# Mutating a nanobody against a Bacteroides glycosyltransferase

The target is a glycosyltransferase family 2 protein from Bacteroides thetaiotaomicron.

Target sequence: MPEITVLMPVRNGEKYIKDAINSVLRQTLTDFELLIIDDGSTDRTVEIIQGYTDQRIRLEKREHQFIPNLNEGIKLASAPYIARMDADDIMHTERLRIQLKRMKKKSGYHSMRHVG

Starting nanobody, numbered sequentially along the chain: QVQLVESGGGLVQSGDSLRLSCTASGRLSDFVLVGWYRQAPGKRRELVADITDDGETRYADSVKGRFTISRDNTKDTVYLQMNSLKPEDTAVYYCNALSARTYKAYWGKGTQVTVSS

Predicted structure:
């Protein structure tokens, strides 16, 4: 079970999804799941994601009919801590290490899943 | 919207000291991590030092014992004191900050440090 899930909703992100994924893979914290929720992309987004062989990447495809991006992704996440990331952003190399450390401080006496 | 402005770079001789400053346009306390990266010509950008909002510091092995990072929240400024400078420290030095709220990264434009032998 990974320590933290990076939750990345995406729709039609072919121009930026590769850079976003690569920034997550470059994290100094390595014990993570990258959960990508595809919200019915019609461009090359899914093809690009499926080109990765890193086993920490998990792709879930959904039809674009309601808002499954955050709520459904939170249900699907394997880790007790969740970090949301937009698919058109670049994750700072230290973000997961710092974010997980801060989340653990807040949750020291709680059993509920935490999203940040 | 947030701007980081570096200053204090210049040309110095081997063994000299410099102090770099990075001033945030907003409150420095809004960042969970602030620090310095450097990039020499033809090389990748590398971490030099960083400091968390609760004061925990990290240093690259190549600068330990020579460089000290500190912060002054009353001036919204982070400092890098660079002692015993070597020609290998020649680089553009970039200020970097990570938002405590959004974890978005902000970068300064950089300041040149050149150390002659």
């Amino acid at each position: 079970m990974p320590e933290i899930t990076v939750l990345m909703p995406v729709r039609n992100g072919e121009k930026y999804i590769k850079d976003a994924i690569n920034s997550v893979l470059r994290q100094t914290l390595t014990d993570f799941e990258l959960l990508i929720i595809d919200d019915g992309s019609t461009d090359r987004t899914v093809e690009i994601i499926q080109g990765y062989t890193d086993q920490r990447i998990r792709l879930e495809k959904r039809e674009h009919q309601f808002i499954p991006n955050l709520n459904e992704g939170i249900k699907l996440a394997s880790a007790p801590y969740i970090a949301r990331m937009d698919a058109d952003d670049i994750m700072h190399t230290e973000r997961l290490r710092i974010q997980l450390k801060r989340m653990k401080k807040k949750s020291g006496y709680h059993s509920m899943r935490h999203v940040g | 919207q947030v701007q980081l402005v570096e200053s204090g770079g210049g040309l110095v001789q081997s063994g000299d000291s410099l102090r770099l400053s990075c001033t945030a346009s907003g409150r420095l306390s809004d960042f969970v991590l602030v620090g310095w990266y450097r990039q020499a010509p033809g090389k990748r950008r590398e971490l030099v030092a960083d400091i968390t909002d609760d004061g925990e510091t990290r240093y690259a092995d190549s600068v330990k014992g020579r460089f000290t990072i500190s912060r002054d929240n009353t001036k919204d400024t982070v400092y890098l004191q660079m002692n015993s400078l070597k020609p290998e420290d020649t680089a553009v030095y970039y200020c970097n900050a990570l938002s405590a709220r959004t974890y978005k990264a902000y970068w300064g434009k950089g300041t040149q440090v050149t150390v002659s032998s």

Every structure and outcome here is computed, not measured.

## p.Glu56Pro

Which way does predicted affinity move with p.Glu56Pro?

Prediction: Nowhere; it stays about level.

Glu56, in the binder's CDR2 loop, forms a salt bridge with target Lys101. Uncharged proline only grazes that lysine, so the bridge appears dispensable. The starting design remains the incumbent, the best so far and the parent of the next mutant.

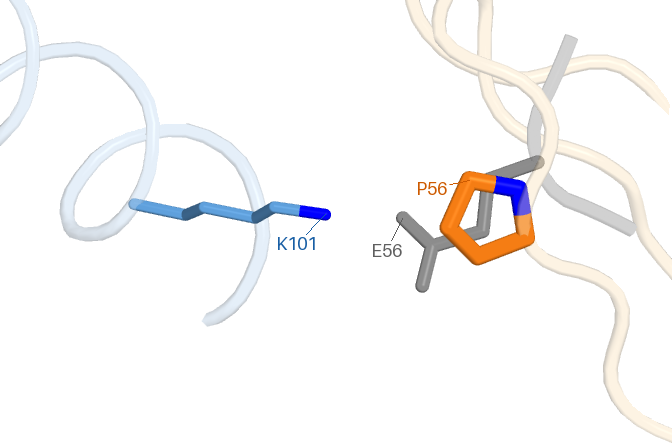
The p.Glu56Pro site beside target Lys101, with the old side chain gray, the new one orange and target residues blue. Dashes in these pictures mark polar contacts in a single prediction; the text counts only contacts that most of the models share.

## p.Arg58Gly and p.Tyr103Phe

If the binder carried p.Arg58Gly and p.Tyr103Phe, would its modelled binding strengthen?

Prediction: No, it would weaken sharply.

Arg58 in CDR2 pairs with target Glu94 and rests against target Arg97, despite their like charges. Tyr103 in CDR3 lies against target Arg95 and Gln99 and hydrogen-bonds to Arg102. Glycine removes the first side chain, and phenylalanine removes the hydroxyl of the second. The mutant cannot be placed reliably on the target, and either loss could be responsible.

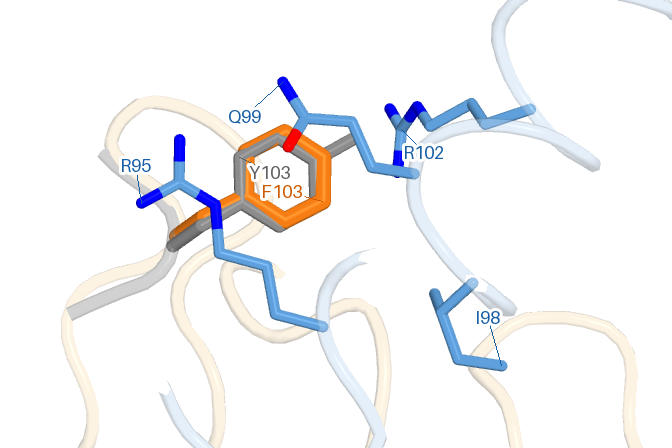
The p.Tyr103Phe site with target Arg95, Ile98, Gln99 and Arg102.

## p.Tyr103Leu

Where does p.Tyr103Leu belong: predicted stronger binder, weaker binder, or no change?

Prediction: Much weaker binder.

This time binder Tyr103 changes alone, and again no dependable pose emerges. Leucine is hydrophobic, but it offers neither a flat ring to lay against target Arg95 and Gln99 nor a hydroxyl for Arg102. Hydrophobic bulk alone seems insufficient.

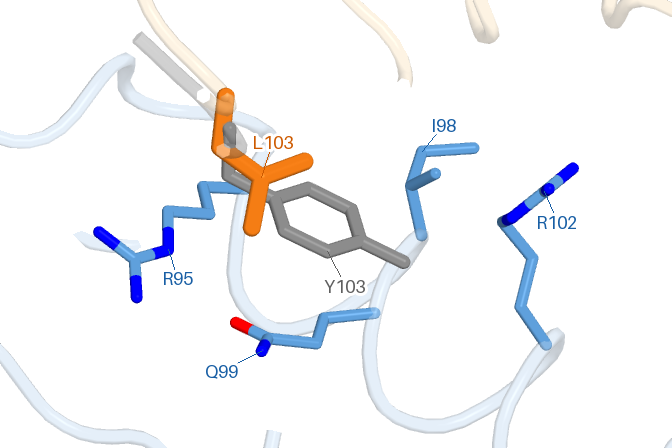
The p.Tyr103Leu site with target Arg95, Ile98, Gln99 and Arg102.

## p.Glu56Tyr, p.Ala100Tyr and p.Tyr103Gln

Does combining p.Glu56Tyr, p.Ala100Tyr and p.Tyr103Gln enhance predicted binding?

Prediction: No, it greatly reduces it.

The binder gives up its bridge to target Lys101 and gains a large ring at CDR3 position 100, where alanine only brushes target Arg102. Gln103 could still hydrogen-bond, but it lacks tyrosine's aromatic face. The pose is uncertain. Losing Tyr103 may be explanation enough, though the new tyrosines could contribute.

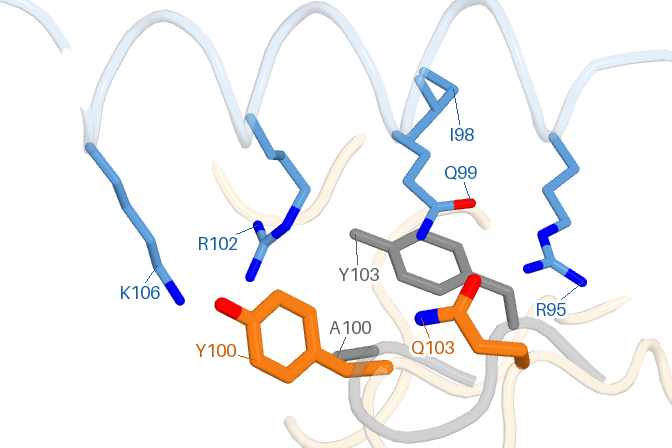
The p.Tyr103Gln and p.Ala100Tyr sites, laid onto the earlier design's pose, with target Arg95, Gln99, Arg102 and Lys106.

## p.Tyr103Ala

In which direction does p.Tyr103Ala take computed affinity?

Prediction: Steeply downward.

Alanine leaves just a methyl group where the binder's tyrosine spans target Arg95, Gln99 and Arg102, and the model finds no convincing arrangement. Together with the leucine mutant, this suggests that Tyr103 anchors the binder on this helical surface.

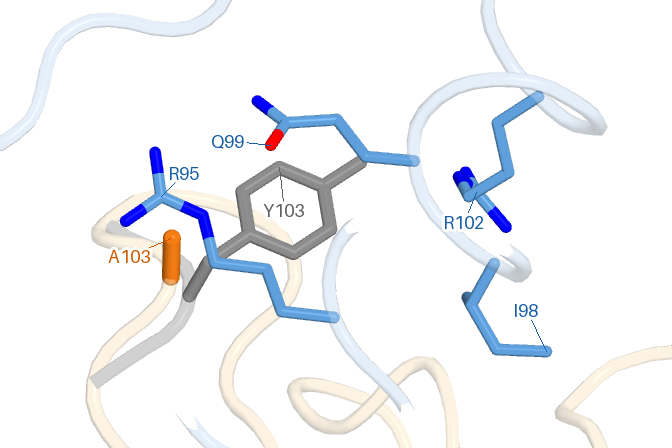
The p.Tyr103Ala site with target Arg95, Ile98, Gln99 and Arg102.

## p.Asn96Asp

With p.Asn96Asp, would the binder be expected to hold the target more tightly?

Prediction: Yes, it would bind more strongly.

Asn96 in CDR3 hydrogen-bonds to His92 in a target loop, and aspartate keeps that bond. The contacts therefore don't explain the gain by themselves. Plausibly, a carboxylate is a better acceptor for histidine, and its negative charge suits a surface rich in arginine and lysine. This mutant becomes the incumbent.

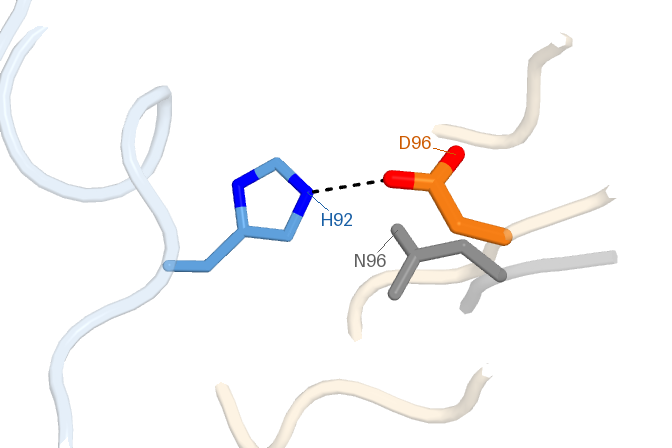
The p.Asn96Asp site with target His92.

## p.Thr52Ser and p.Leu98Ile

Is the mutant with p.Thr52Ser and p.Leu98Ile modelled as stronger, weaker or unchanged?

Prediction: Stronger binder.

In CDR2, Thr52 skims target Ile98, while serine skims both that residue and Lys101. In CDR3, the incumbent's Leu98 touches target His92 and Ile98, and isoleucine retains the histidine contact. Elsewhere, the binder's framework Tyr37 now meets His92, and its Asp54 gains a salt bridge to Lys101.

The altered side-chain shapes may let the binder settle more snugly, though neither mutation can be credited alone. Both are carried forward.

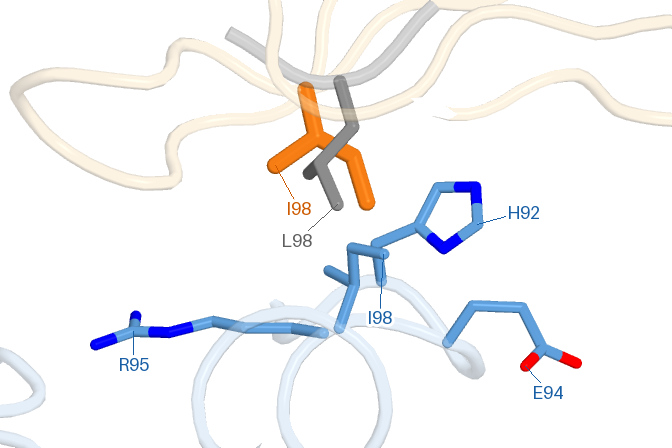
The p.Leu98Ile site with target His92, Glu94, Arg95 and Ile98.

## p.Arg58Asp and p.Ile98Leu

Do p.Arg58Asp and p.Ile98Leu improve modelled binding?

Prediction: No, they reduce it severely.

Reversing the charge at binder position 58 removes the bridge to target Glu94, and aspartate finds no lasting partner. Restored Leu98 sits against target His92 and Arg95. Since earlier incumbents tolerate that leucine, Asp58 is the likelier cause: even on this basic surface, the spot facing Glu94 seems to want a positive charge.

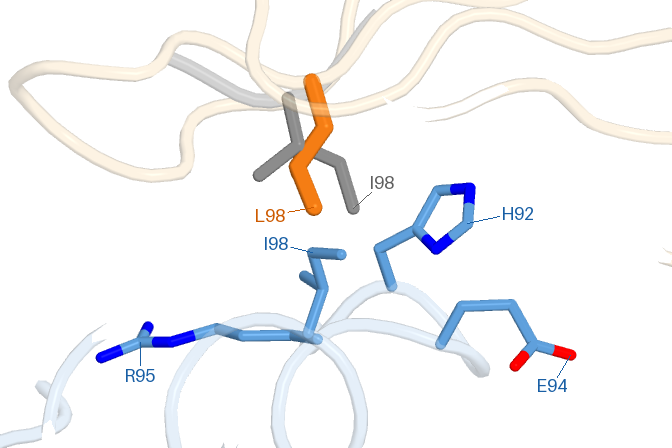
The p.Ile98Leu site with target His92, Glu94, Arg95 and Ile98.

## p.Ser52Arg and p.Asp54Ser

How does predicted affinity shift with p.Ser52Arg and p.Asp54Ser?

Prediction: Far downward.

Arg52 reaches target Ile98 but brings a positive charge close to Lys101. Ser54 gives up aspartate's bridges to target Lys101 and Lys105, and binder Asp50 loses its bridge to Arg97. New contact between binder Tyr103 and target Arg102 does not compensate. Both mutations make CDR2 less acidic, probably a poor match for the lysines opposite.

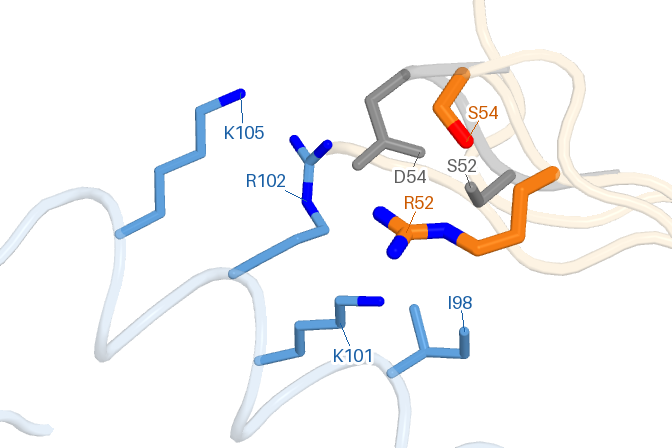
The p.Ser52Arg and p.Asp54Ser sites with target Ile98, Lys101, Arg102 and Lys105.

## p.Leu33Tyr, p.Ser52Thr and p.Thr102Ser

Would p.Leu33Tyr, p.Ser52Thr and p.Thr102Ser strengthen computed binding?

Prediction: Yes, it would get stronger.

Leu33 in CDR1 covers target Glu94 and Ile98, and the larger tyrosine extends that coverage to His92. Binder position 52 returns to threonine, while Ser102 in CDR3 lightly touches target Arg95, where threonine had no steady contact. Binder Asp96 now nestles against His92 and binder Ile98 against Arg95, although Asp54 loses its bridge to Lys101.

Fuller packing around the histidine is an appealing explanation, but Tyr33 is not tested alone. The triple mutant becomes the incumbent.

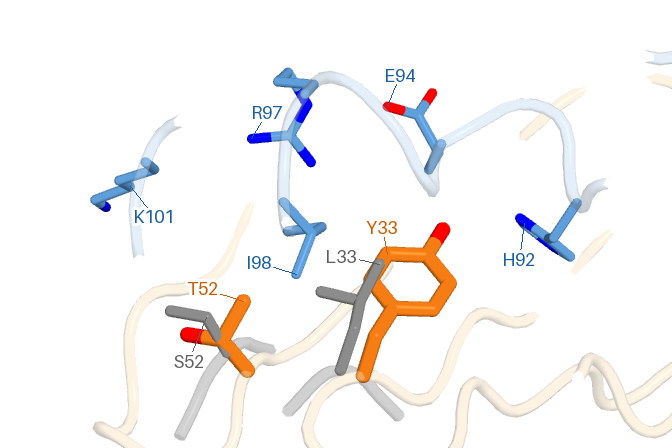
The p.Leu33Tyr and p.Ser52Thr sites with target His92, Glu94, Arg97, Ile98 and Lys101.

## p.Tyr33Lys, p.Asp53Ser and p.Asp54Glu

Which predicted bin fits p.Tyr33Lys, p.Asp53Ser and p.Asp54Glu: stronger, weaker or no change?

Prediction: Far weaker binder.

Lysine replaces the ring lying across target His92, Glu94 and Ile98 with a flexible, charged chain. Serine cannot reproduce the salt bridge from binder Asp53 to target Arg102, and glutamate lengthens the acid that pairs with Lys105. With packing and charge both disturbed and no trustworthy pose, the causes cannot be separated.

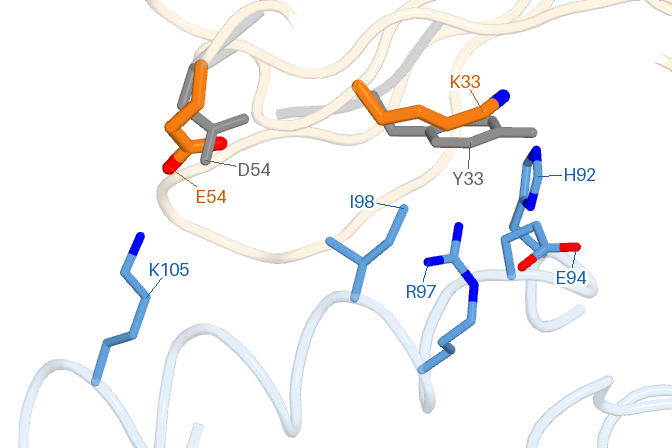
The p.Tyr33Lys and p.Asp54Glu sites with target His92, Glu94, Arg97, Ile98 and Lys105.

## p.Ala105Asp

Does p.Ala105Asp enhance expected binding?

Prediction: No, it reduces binding substantially.

Ala105 in CDR3 sits against target His92. Aspartate still touches it, but binder Tyr37 and Asp96 lose their packing there, and binder Ile98 loses contact with target Glu94. Binder Asp54 regains its bridge to Lys101, which is not enough. A larger, charged side chain probably crowds the histidine's surroundings or repels Asp96. The benefit of an acid near His92 seems to depend on exactly where it sits.

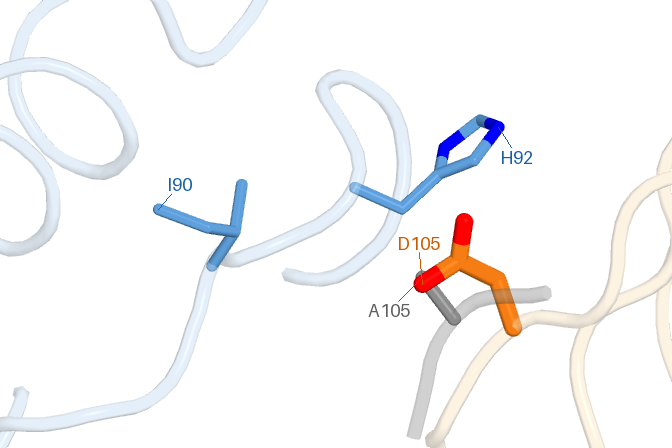
The p.Ala105Asp site with target Ile90 and His92.

## p.Arg58Leu and p.Asp96Ser

Where do p.Arg58Leu and p.Asp96Ser send modelled affinity?

Prediction: Downward.

Binder Leu58 makes no stable target contact, so the bridge to Glu94 disappears. Binder Ser96 keeps a hydrogen bond to target His92 but lacks aspartate's packing and charge. Either change could account for the drop, which is milder than in the earlier mutants lacking Arg58.

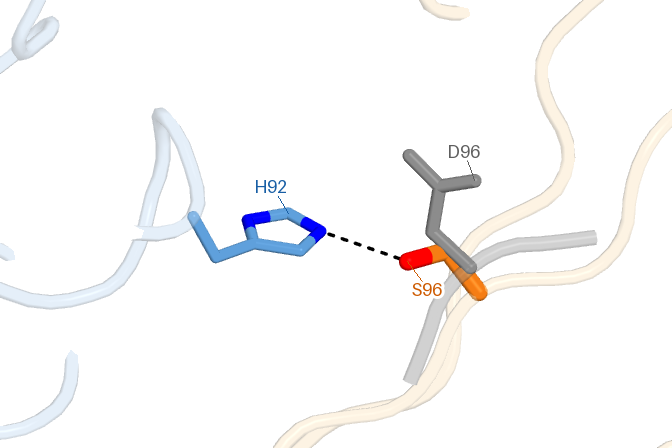
The p.Asp96Ser site with target His92.

## p.Val32Trp, p.Arg58Asn and p.Tyr103Glu

If the binder carried p.Val32Trp, p.Arg58Asn and p.Tyr103Glu, would predicted binding get stronger?

Prediction: No, it would become much weaker.

Val32 in CDR1 fits against target Ile98 and Arg102, where tryptophan may be too bulky. Asn58 cannot form a salt bridge with target Glu94. Glu103 might complement the target's arginines, but it sacrifices the ring. No credible pose results, which fits the earlier losses at binder positions 58 and 103 and leaves tryptophan's own effect unknown.

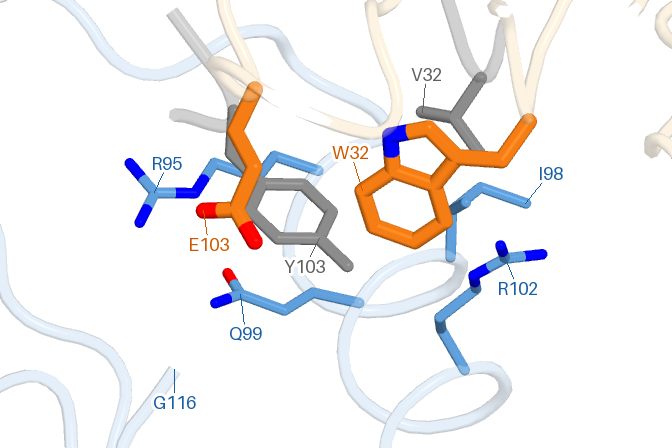
The p.Tyr103Glu and p.Val32Trp sites with target Arg95, Ile98, Gln99 and Arg102.

## p.Leu28Ile and p.Ser99Gly

Do p.Leu28Ile and p.Ser99Gly sort as stronger, weaker or unchanged in the model?

Prediction: No appreciable change.

Neither CDR1 position 28 nor CDR3 position 99 engages the target consistently, before or after mutation. That probably explains the tolerance, and the incumbent stays.

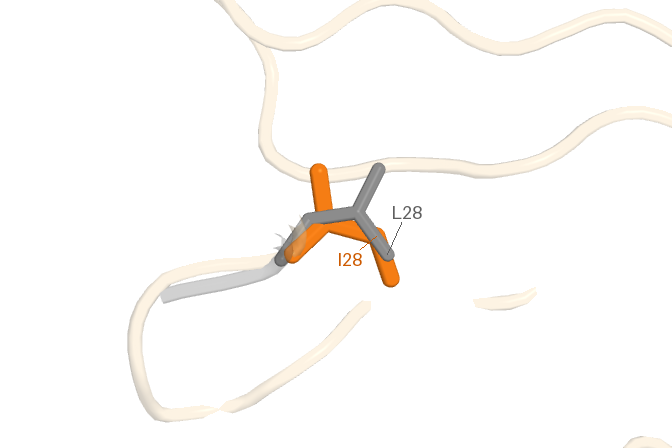
The p.Leu28Ile site, with no target residue close enough to be drawn.

## p.Leu28Ile, p.Val32Ile and p.Glu56Asp

Does the mutant with p.Leu28Ile, p.Val32Ile and p.Glu56Asp enhance computed binding?

Prediction: No, binding is essentially unaltered.

Binder Ile28 stays clear of the target, Ile32 keeps valine's contacts with target Ile98 and Arg102, and the shorter Asp56 still bridges to Lys101. These conservative swaps preserve the chemistry without adding a partner, and they are not carried forward.

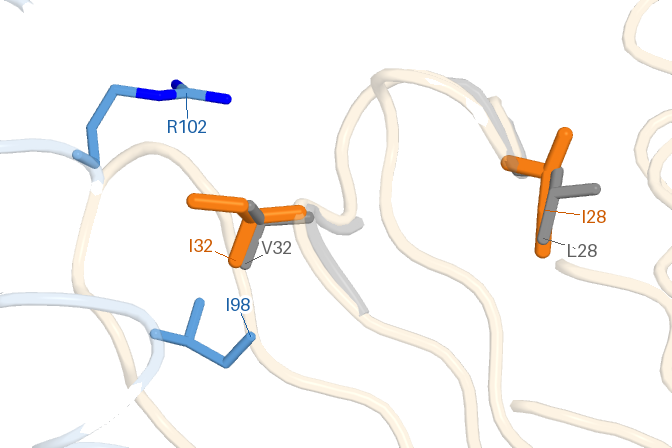
The p.Val32Ile and p.Leu28Ile sites with target Ile98 and Arg102.

## p.Leu28Ile, p.Glu56Asp and p.Ser99Gly

Which way does expected affinity move with p.Leu28Ile, p.Glu56Asp and p.Ser99Gly?

Prediction: It stays about where it is.

Binder positions 28 and 99 again have no steady target partners, and Asp56 maintains the bridge to target Lys101. Recombining these tolerated mutations reveals no hidden benefit, so the incumbent holds.

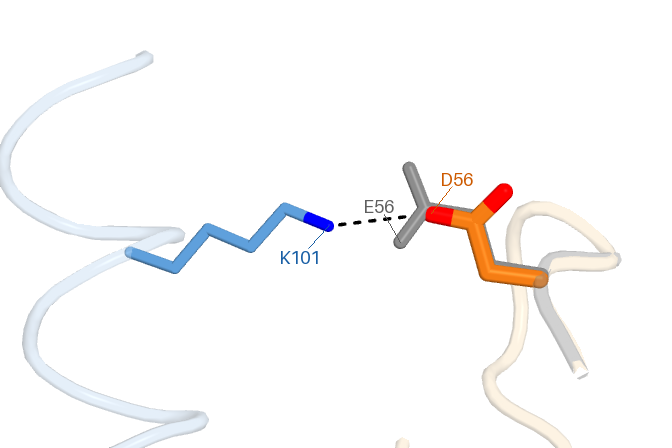
The p.Glu56Asp site with target Lys101.

## The resulting design and what the target wants

The best design carries p.Leu33Tyr, p.Asn96Asp, p.Leu98Ile and p.Thr102Ser, with position 52 back at its original threonine. It is predicted to bind far better than the starting nanobody, and its interface is modelled with confidence.

Final sequence: QVQLVESGGGLVQSGDSLRLSCTASGRLSDFVYVGWYRQAPGKRRELVADITDDGETRYADSVKGRFTISRDNTKDTVYLQMNSLKPEDTAVYYCDAISARSYKAYWGKGTQVTVSS

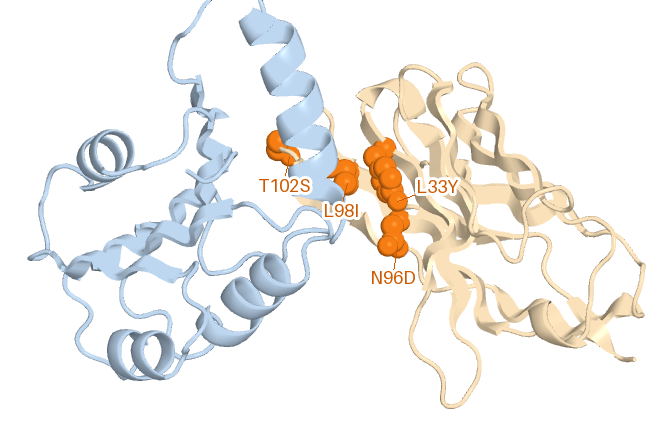
The whole final complex, with the target pale blue, the binder pale orange and side chains that differ from the start as orange spheres.

The predictions favor a binder that surrounds target His92 and covers the helical surface from Glu94 to Lys105. Around the histidine, they favor aspartate at binder position 96 and a small alanine at 105, each supported by a single mutation. Binder Tyr33, Tyr37 and Ile98 complete that packing, though the gains involving them come only from combined mutations.

Along the helix, the predictions favor tyrosine at binder position 103, against target Arg95, Gln99 and Arg102. Every mutant replacing it fares far worse, although only leucine and alanine are tested alone. Valine or isoleucine suits binder position 32, over target Ile98.

The favored charges follow their local partners: binder Asp50 faces target Arg97, Asp53 faces Arg102 and Asp54 faces Lys105, while binder Arg58 meets the acidic Glu94. Every mutant lacking Arg58 loses ground, though always with other mutations present. Binder position 56 is forgiving, and positions 28 and 99 tolerate the modest changes tried.

The predictions argue against replacing the binder's Tyr103 or Arg58, making its CDR2 less acidic opposite the target's lysines, or putting an acid at binder position 105 beside target His92.